# Editing a minibinder against 3-dehydroquinate dehydratase

The target is 3-dehydroquinate dehydratase from Methanopyri: MIIATLTGRTIEDMVELAIEAVEQGADALEVRLDYLENLDMSTALRAVRECTRYERVVATLRREEEGGLYKGDEDRRLEILERVSSEADYVDLELDVAEEEIISPSCETIVSYHNFENTPPKEELIGIRDRCAELGDVAKVVTMARGHEDALRILEVVRTAEAPTIGFAMGEEAKYTRVVSVLIGGFATYAAVRKKAAPGQLTVEETRKLLELLG

The starting minibinder has 67 residues: MPRKPKISPADFQEWRALKRSGASDEAKARYLRRIIREYGEEALSASERAAYERLLRDPVQRRILEQ

A model of the two together, with the target as the first chain:
Amino acid sequence: MIIATLTGRTIEDMVELAIEAVEQGADALEVRLDYLENLDMSTALRAVRECTRYERVVATLRREEEGGLYKGDEDRRLEILERVSSEADYVDLELDVAEEEIISPSCETIVSYHNFENTPPKEELIGIRDRCAELGDVAKVVTMARGHEDALRILEVVRTAEAPTIGFAMGEEAKYTRVVSVLIGGFATYAAVRKKAAPGQLTVEETRKLLELLG
Amino acid sequence: MPRKPKISPADFQEWRALKRSGASDEAKARYLRRIIREYGEEALSASERAAYERLLRDPVQRRILEQ
């Protein structure tokens, strides 16, 4: 499954990106609510609702410490996520948030772990993966790879999972993990809609083509 | 237009509780049988579907699921 990351600044921009993503072959849409310029409960609900017209929606409101743009009050962030869960197919919850059980989403959950510094040892990653899968419907484990050993380690964590698992490595030399993870049984991968470069990202179209060639 | 049937909030929370408590495979199989009967197989969440497929491999749990 290819999840297109939508980074629209307005609801209109989110809808334009949703249409482009589906045209490129996306199977689902991640609405990054943290990119909205006028984020409140109403705009969050509308952004999610409008995007559900095109494909399944993952609602994400990413904290700054997880590489997102949300800088506001944490209680407000969680309230928005819980409320949009009535409209979304998935919400993304950080592992620490899921462990505290502060909110109870009414849709499926992706419980996520991000490590922007390194790729931990395999046994530690398996423990994190399994905890994410216990607390959510889908585990997501994303790490920074310093080379192929790290990239292969995250792929092995995906390959050995019994529960639905998303896993890949950040870093230009590890971008192949975004394709290979799905080929070896990963639940989904994330792709960009437009070619503006974040190093290590692939577009939806590129990801679709590679999955078709190699699968 | 909805892509799959939505299960009730109470049922959705029941599954989460079964997973978090480490409930038996038999308890999980009885839950999944009820959800499939009430909503259809297509209503299963990602984690419910993974458990369903695993439990089908066990002859005892398969019998429960198929009742």

The site consists largely of target loops, with exposed backbone around P105–C107 and G136, acidic side chains at E101, E108 and D137, and a hydrophobic patch at P164 and F187. The binder approaches with its N-terminal loop, helix 1 and the start of helix 3. All structures here, and all gains, losses and ties, are computational estimates rather than measurements. Each mutant is compared with the parent, meaning the best design so far.

## K19N, A46L and A50T

Together, K19N, A46L and A50T are predicted to diminish binding sharply. In the parent, K19 on helix 1 hydrogen-bonds to the backbone of target A133 and G136, while A46 and A50 on helix 3 lie against the hydrophobic patch. The mutant cannot be placed reliably. Asparagine may be too short, or the larger helix 3 residues may crowd the patch.

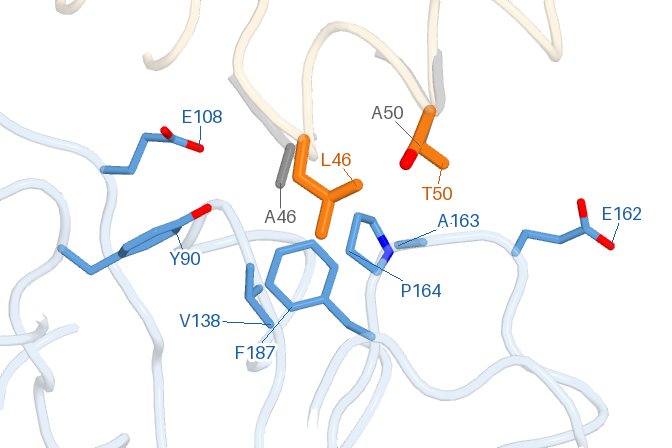
A46L and A50T overlaid on the parent's pose near target P164 and F187, with old side chains gray, new ones orange and target residues blue. Each close-up shows one of several predicted models, with close polar atoms joined by dashes; the discussion ignores those that don't recur across predictions.

## F12K, R16L and K19F

Predicted binding is weaker with F12K, R16L and K19F. On the parent's helix 1, F12 rests on target S106–E108, and R16 hydrogen-bonds to the backbone of target P105 and C107. The new pose is uncertain, but leucine and phenylalanine side chains cannot donate the hydrogen bonds that R16 and K19 supply, which plausibly contributes.

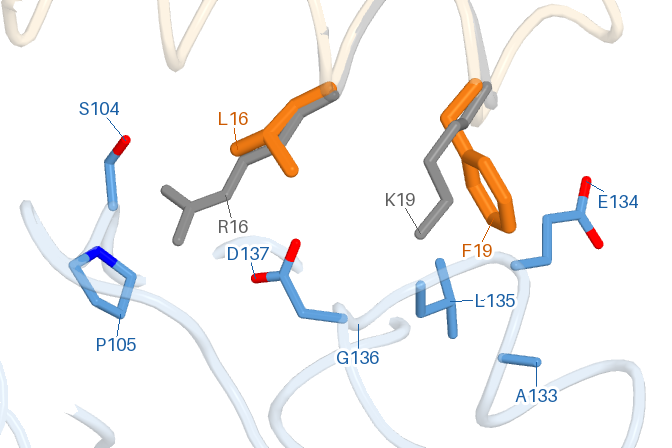
K19F and R16L overlaid on the parent's pose near target P105, A133 and G136.

## R3L, K19S and S47E

Computed binding goes down steeply with R3L, K19S and S47E. The parent's R3 only grazes target E55 and R56, whereas its S47 hydrogen-bonds to target D137. No dependable pose emerges. Glutamate could repel D137, and serine probably lacks the reach of K19, but these effects cannot be separated.

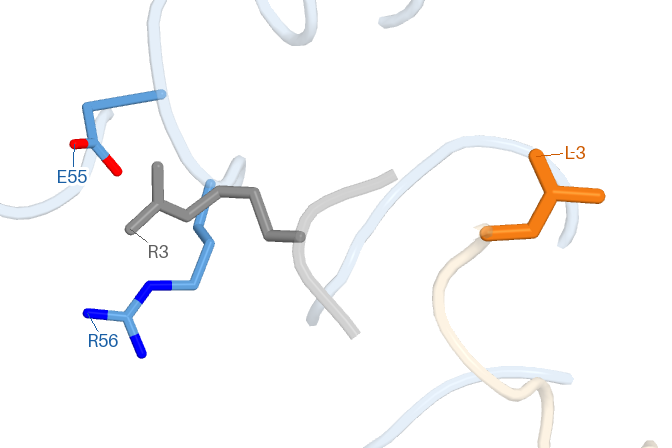
R3L overlaid on the parent's pose beside target E55 and R56.

## W15R and S47W

The W15R and S47W mutant ranks about the same, so the parent stays. Binder W15 hardly reaches target D137, and R15 finds no lasting partner. W47 keeps serine's hydrogen bond and close contact with D137, suggesting room for a larger donor. Elsewhere, binder R16 gains a hydrogen bond to target S104, while binder S45 loses its bond to D137.

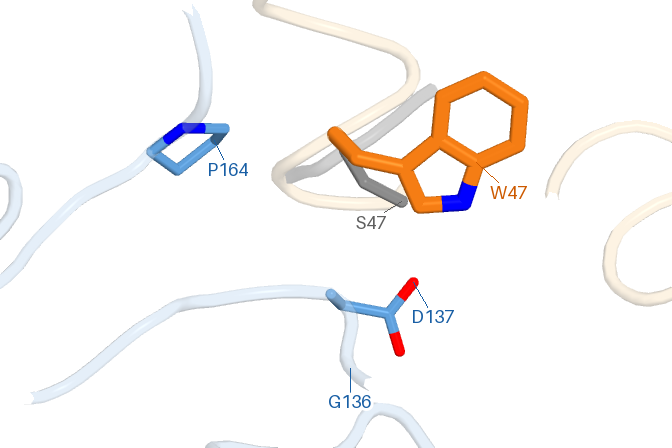
S47W beside target G136, D137 and P164.

## R16F

On its own, R16F is predicted to diminish binding. Arginine donates hydrogen bonds to the backbone of target P105 and C107, which a phenyl ring cannot do. The mutant has no trustworthy pose, but the result suggests that this spot needs polar reach more than bulk.

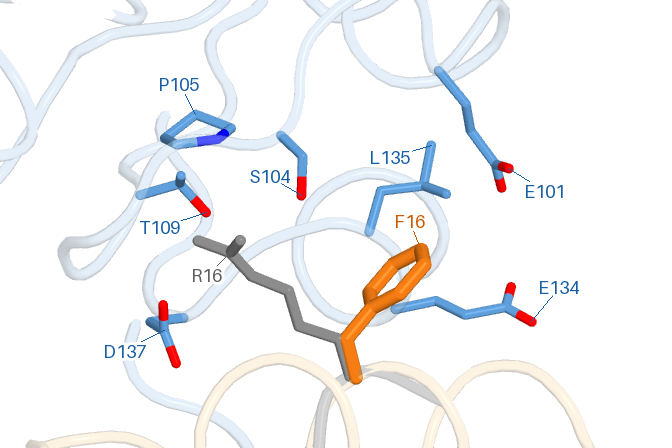
R16F overlaid on the parent's pose near target S104, P105 and D137.

## K4R

K4R is predicted to boost binding, and this mutant becomes the parent. Either residue at this loop position forms a salt bridge with target E108. Binder R3 gains contact with target D89, while binder K6 and S45 lose their hydrogen bonds to target S86 and D137, respectively. These exchanges do not clearly explain the gain.

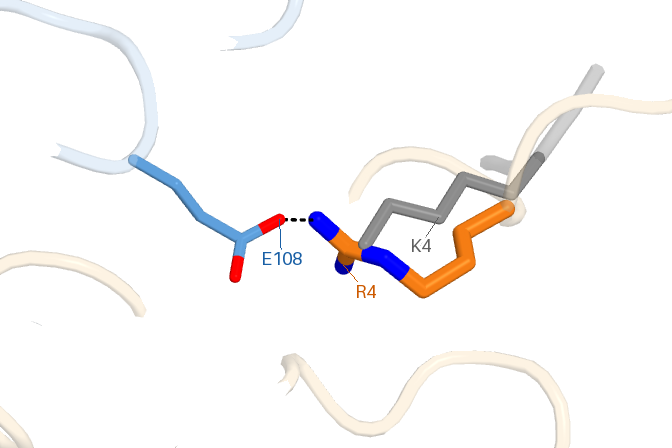
K4R beside target E108.

## F12L, K19R and A46L

With F12L, K19R and A46L, predicted binding is much weaker. The parent uses F12 against target S106 and C107, K19 against the backbone of A133 and G136, and A46 against P164 and F187. The mutant's placement is unresolved. A46L again accompanies a large drop, consistent with crowding, but both mutants carrying it also replace K19.

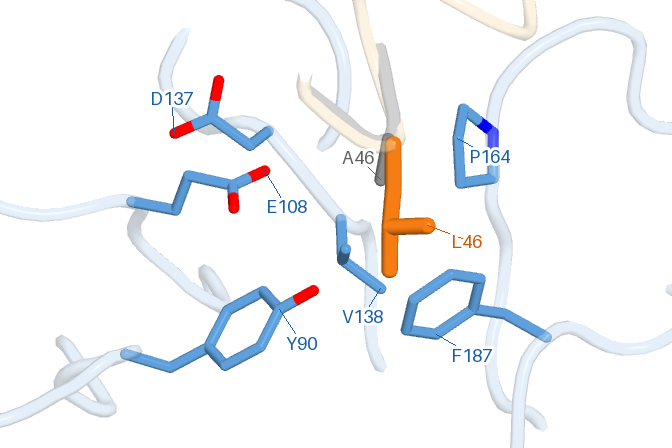
A46L overlaid on the parent's pose among target Y90, E108, P164 and F187.

## M1N and R16S

The mutant carrying M1N and R16S ranks worse. Binder M1 only brushes target E55, and N1 has no stable contact. The binder adopts a different pose, with S16 touching target M1 and hydrogen-bonding to target D27. As with R16F, losing arginine's bonds to P105 and C107 may remove an anchor.

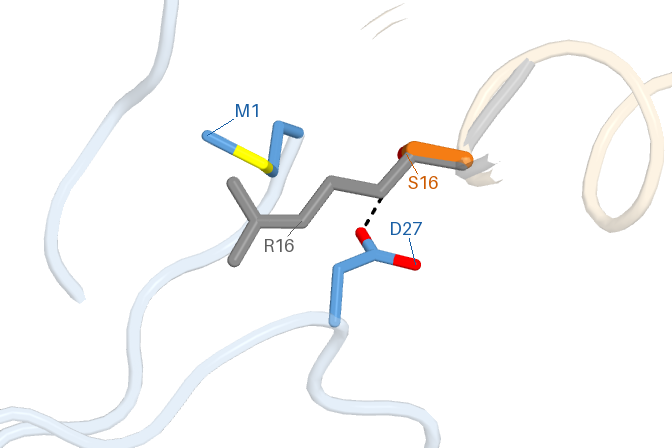
R16S near target M1 and D27, with the parent overlaid on the new pose.

## K6R and F12R

Computed binding goes up with K6R and F12R, and both carry forward. Where K6 has no persistent partner, R6 hydrogen-bonds to the backbone of target S85 and A88. R12 preserves phenylalanine's contact with target S106 and C107 and adds a hydrogen bond to the S106 backbone. Binder S45 also regains its bond to target D137. Arginine's long, donor-rich side chain seems well suited to exposed carbonyls, though neither edit can take the credit alone.

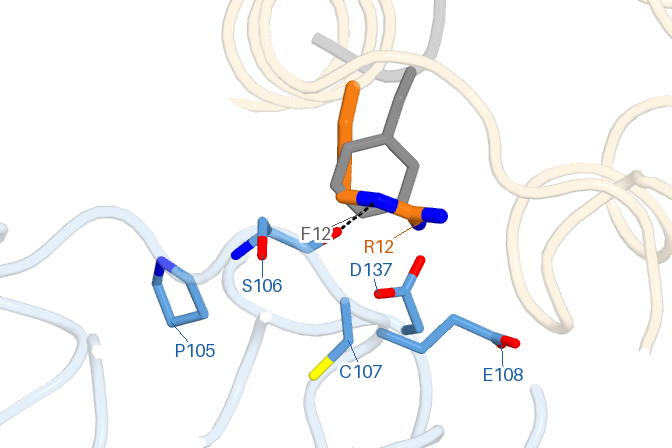
F12R beside target S106, C107 and E108.

## A50M

A50M makes predicted binding weaker. Alanine touches target P164, and methionine extends that contact to E162 and A163. Other contacts appear too, including a salt bridge from binder R16 to target D137, but binder K19 loses contact with target E134 and binder S45 loses its D137 hydrogen bond. The extra bulk may shift the binder at a cost that the added contacts do not repay.

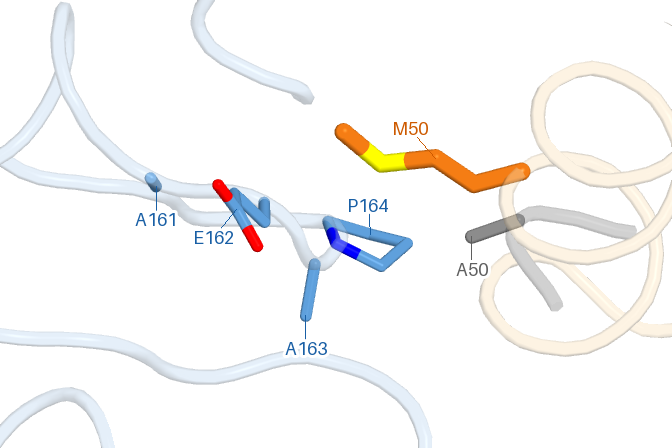
A50M beside target E162, A163 and P164.

## R12G

Computed binding goes down sharply with R12G. Glycine gives up both arginine's hydrogen bond to target S106 and its fit against S106 and C107. New contacts from binder R3 and R4 to target D89 and E108 do not compensate. Glycine's flexibility may also destabilize helix 1.

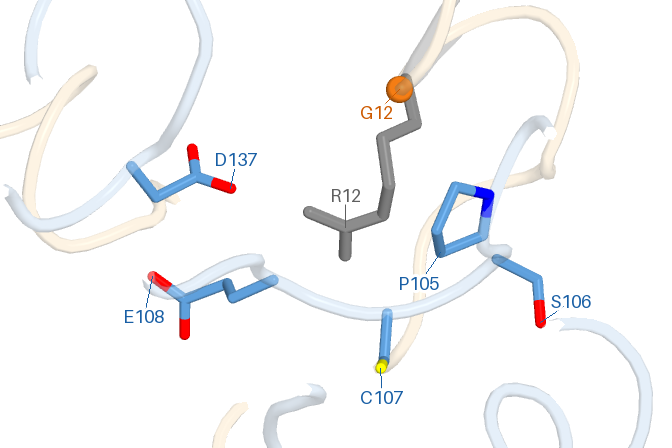
R12G near target P105–E108 and D137.

## R4K, L44F and E48Q

Predicted binding is stronger with R4K, L44F and E48Q, making this the new parent. Position 4 returns to lysine and keeps its salt bridge with target E108. Binder positions 44, in a loop, and 48, on helix 3, have no sustained target contact before or after. Binder R6 gains a hydrogen bond to the backbone of target S106, so the benefit may be indirect, but the contacts do not reveal which edit is responsible.

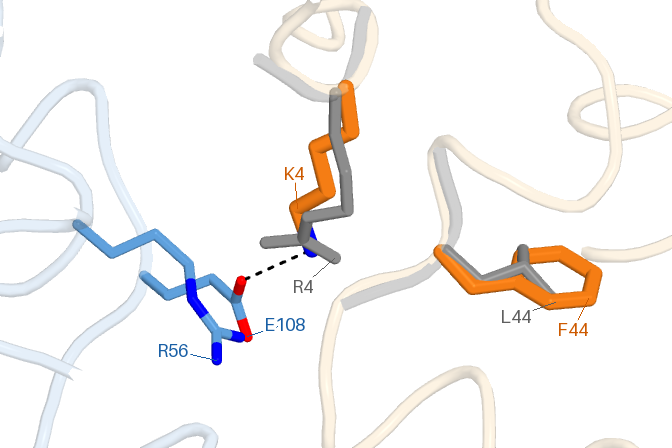
R4K and L44F with target R56 and E108.

## R12G in the updated parent

In this background, R12G ranks far worse. The hydrogen bond to target S106 and the contact with S106 and C107 disappear again, with nothing gained elsewhere. A large drop in both backgrounds supports an important role for this side chain.

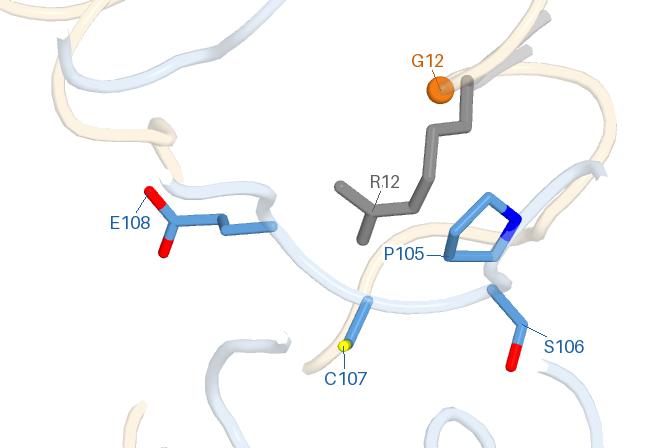
R12G beside target P105, S106, C107 and E108.

## R20E and A46S

Combining R20E with A46S is predicted to diminish binding. On helix 1, R20 forms a salt bridge with target E101, despite lying near target R131. E20 pairs with R131 instead but sits close to the acidic E101 and E134. S46 retains alanine's contacts and adds hydrogen bonds to target Y90 and E108. Among other shifts, binder Q13 and R16 lose their bonds to target S104 and P105. Repulsion may outweigh the new bonds, although neither edit is tested alone.

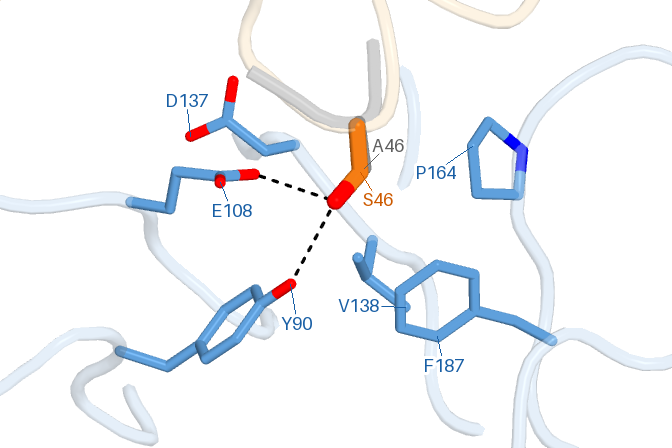
A46S among target Y90, E108, P164 and F187.

## P2R, K4R and R6K

Computed binding goes down with P2R, K4R and R6K. Binder position 2 has no regular partner either way, and position 4 keeps its salt bridge with target E108. K6 loses arginine's hydrogen bonds to the backbone of target S85, A88 and S106, and binder R3 loses its bond to target T52. R6K is the likeliest cause, especially since K4R alone ranks better in an earlier background.

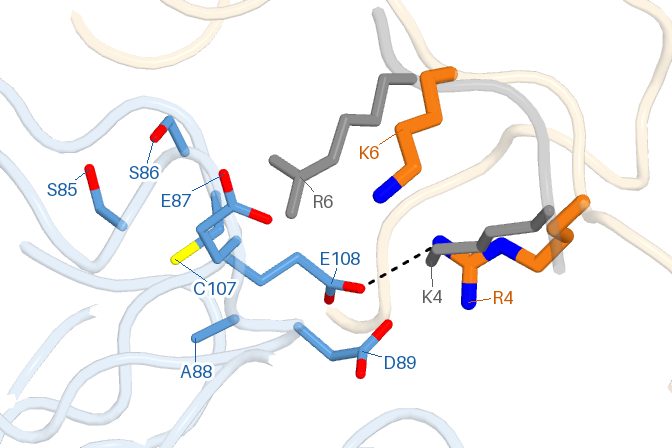
R6K and K4R near target S85, A88 and E108.

## The final design and what the target wants

The best design carries K6R, F12R, L44F and E48Q, and ranks far better than the start, with a confidently predicted interface: MPRKPRISPADRQEWRALKRSGASDEAKARYLRRIIREYGEEAFSASQRAAYERLLRDPVQRRILEQ

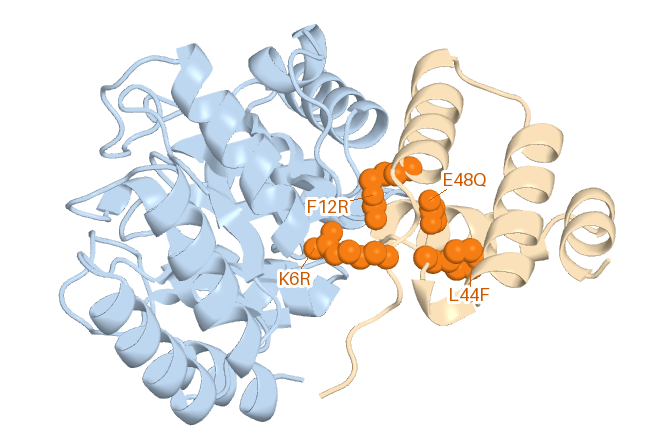
The final complex, with the target pale blue, the binder pale orange and side chains that differ from the start as orange spheres.

The predictions favor long hydrogen-bond donors that reach exposed target backbone: binder R6 to S85, A88 and S106, R12 to S106, R16 to P105 and C107, and K19 to A133 and G136. Single edits support R12 and R16, while the evidence for R6 and K19 comes from combinations. The favored designs also keep lysine or arginine at binder position 4 opposite target E108, and arginine at 20 opposite target E101.

On helix 3, the predictions favor alanine at 50, and less certainly at 46, against the target's hydrophobic patch. Position 47 appears to accept either a small or a large donor to target D137. The things to avoid are glycine at 12, replacing arginine at 16, extra bulk against target P164 and, more tentatively, acidic residues at 20 or 47.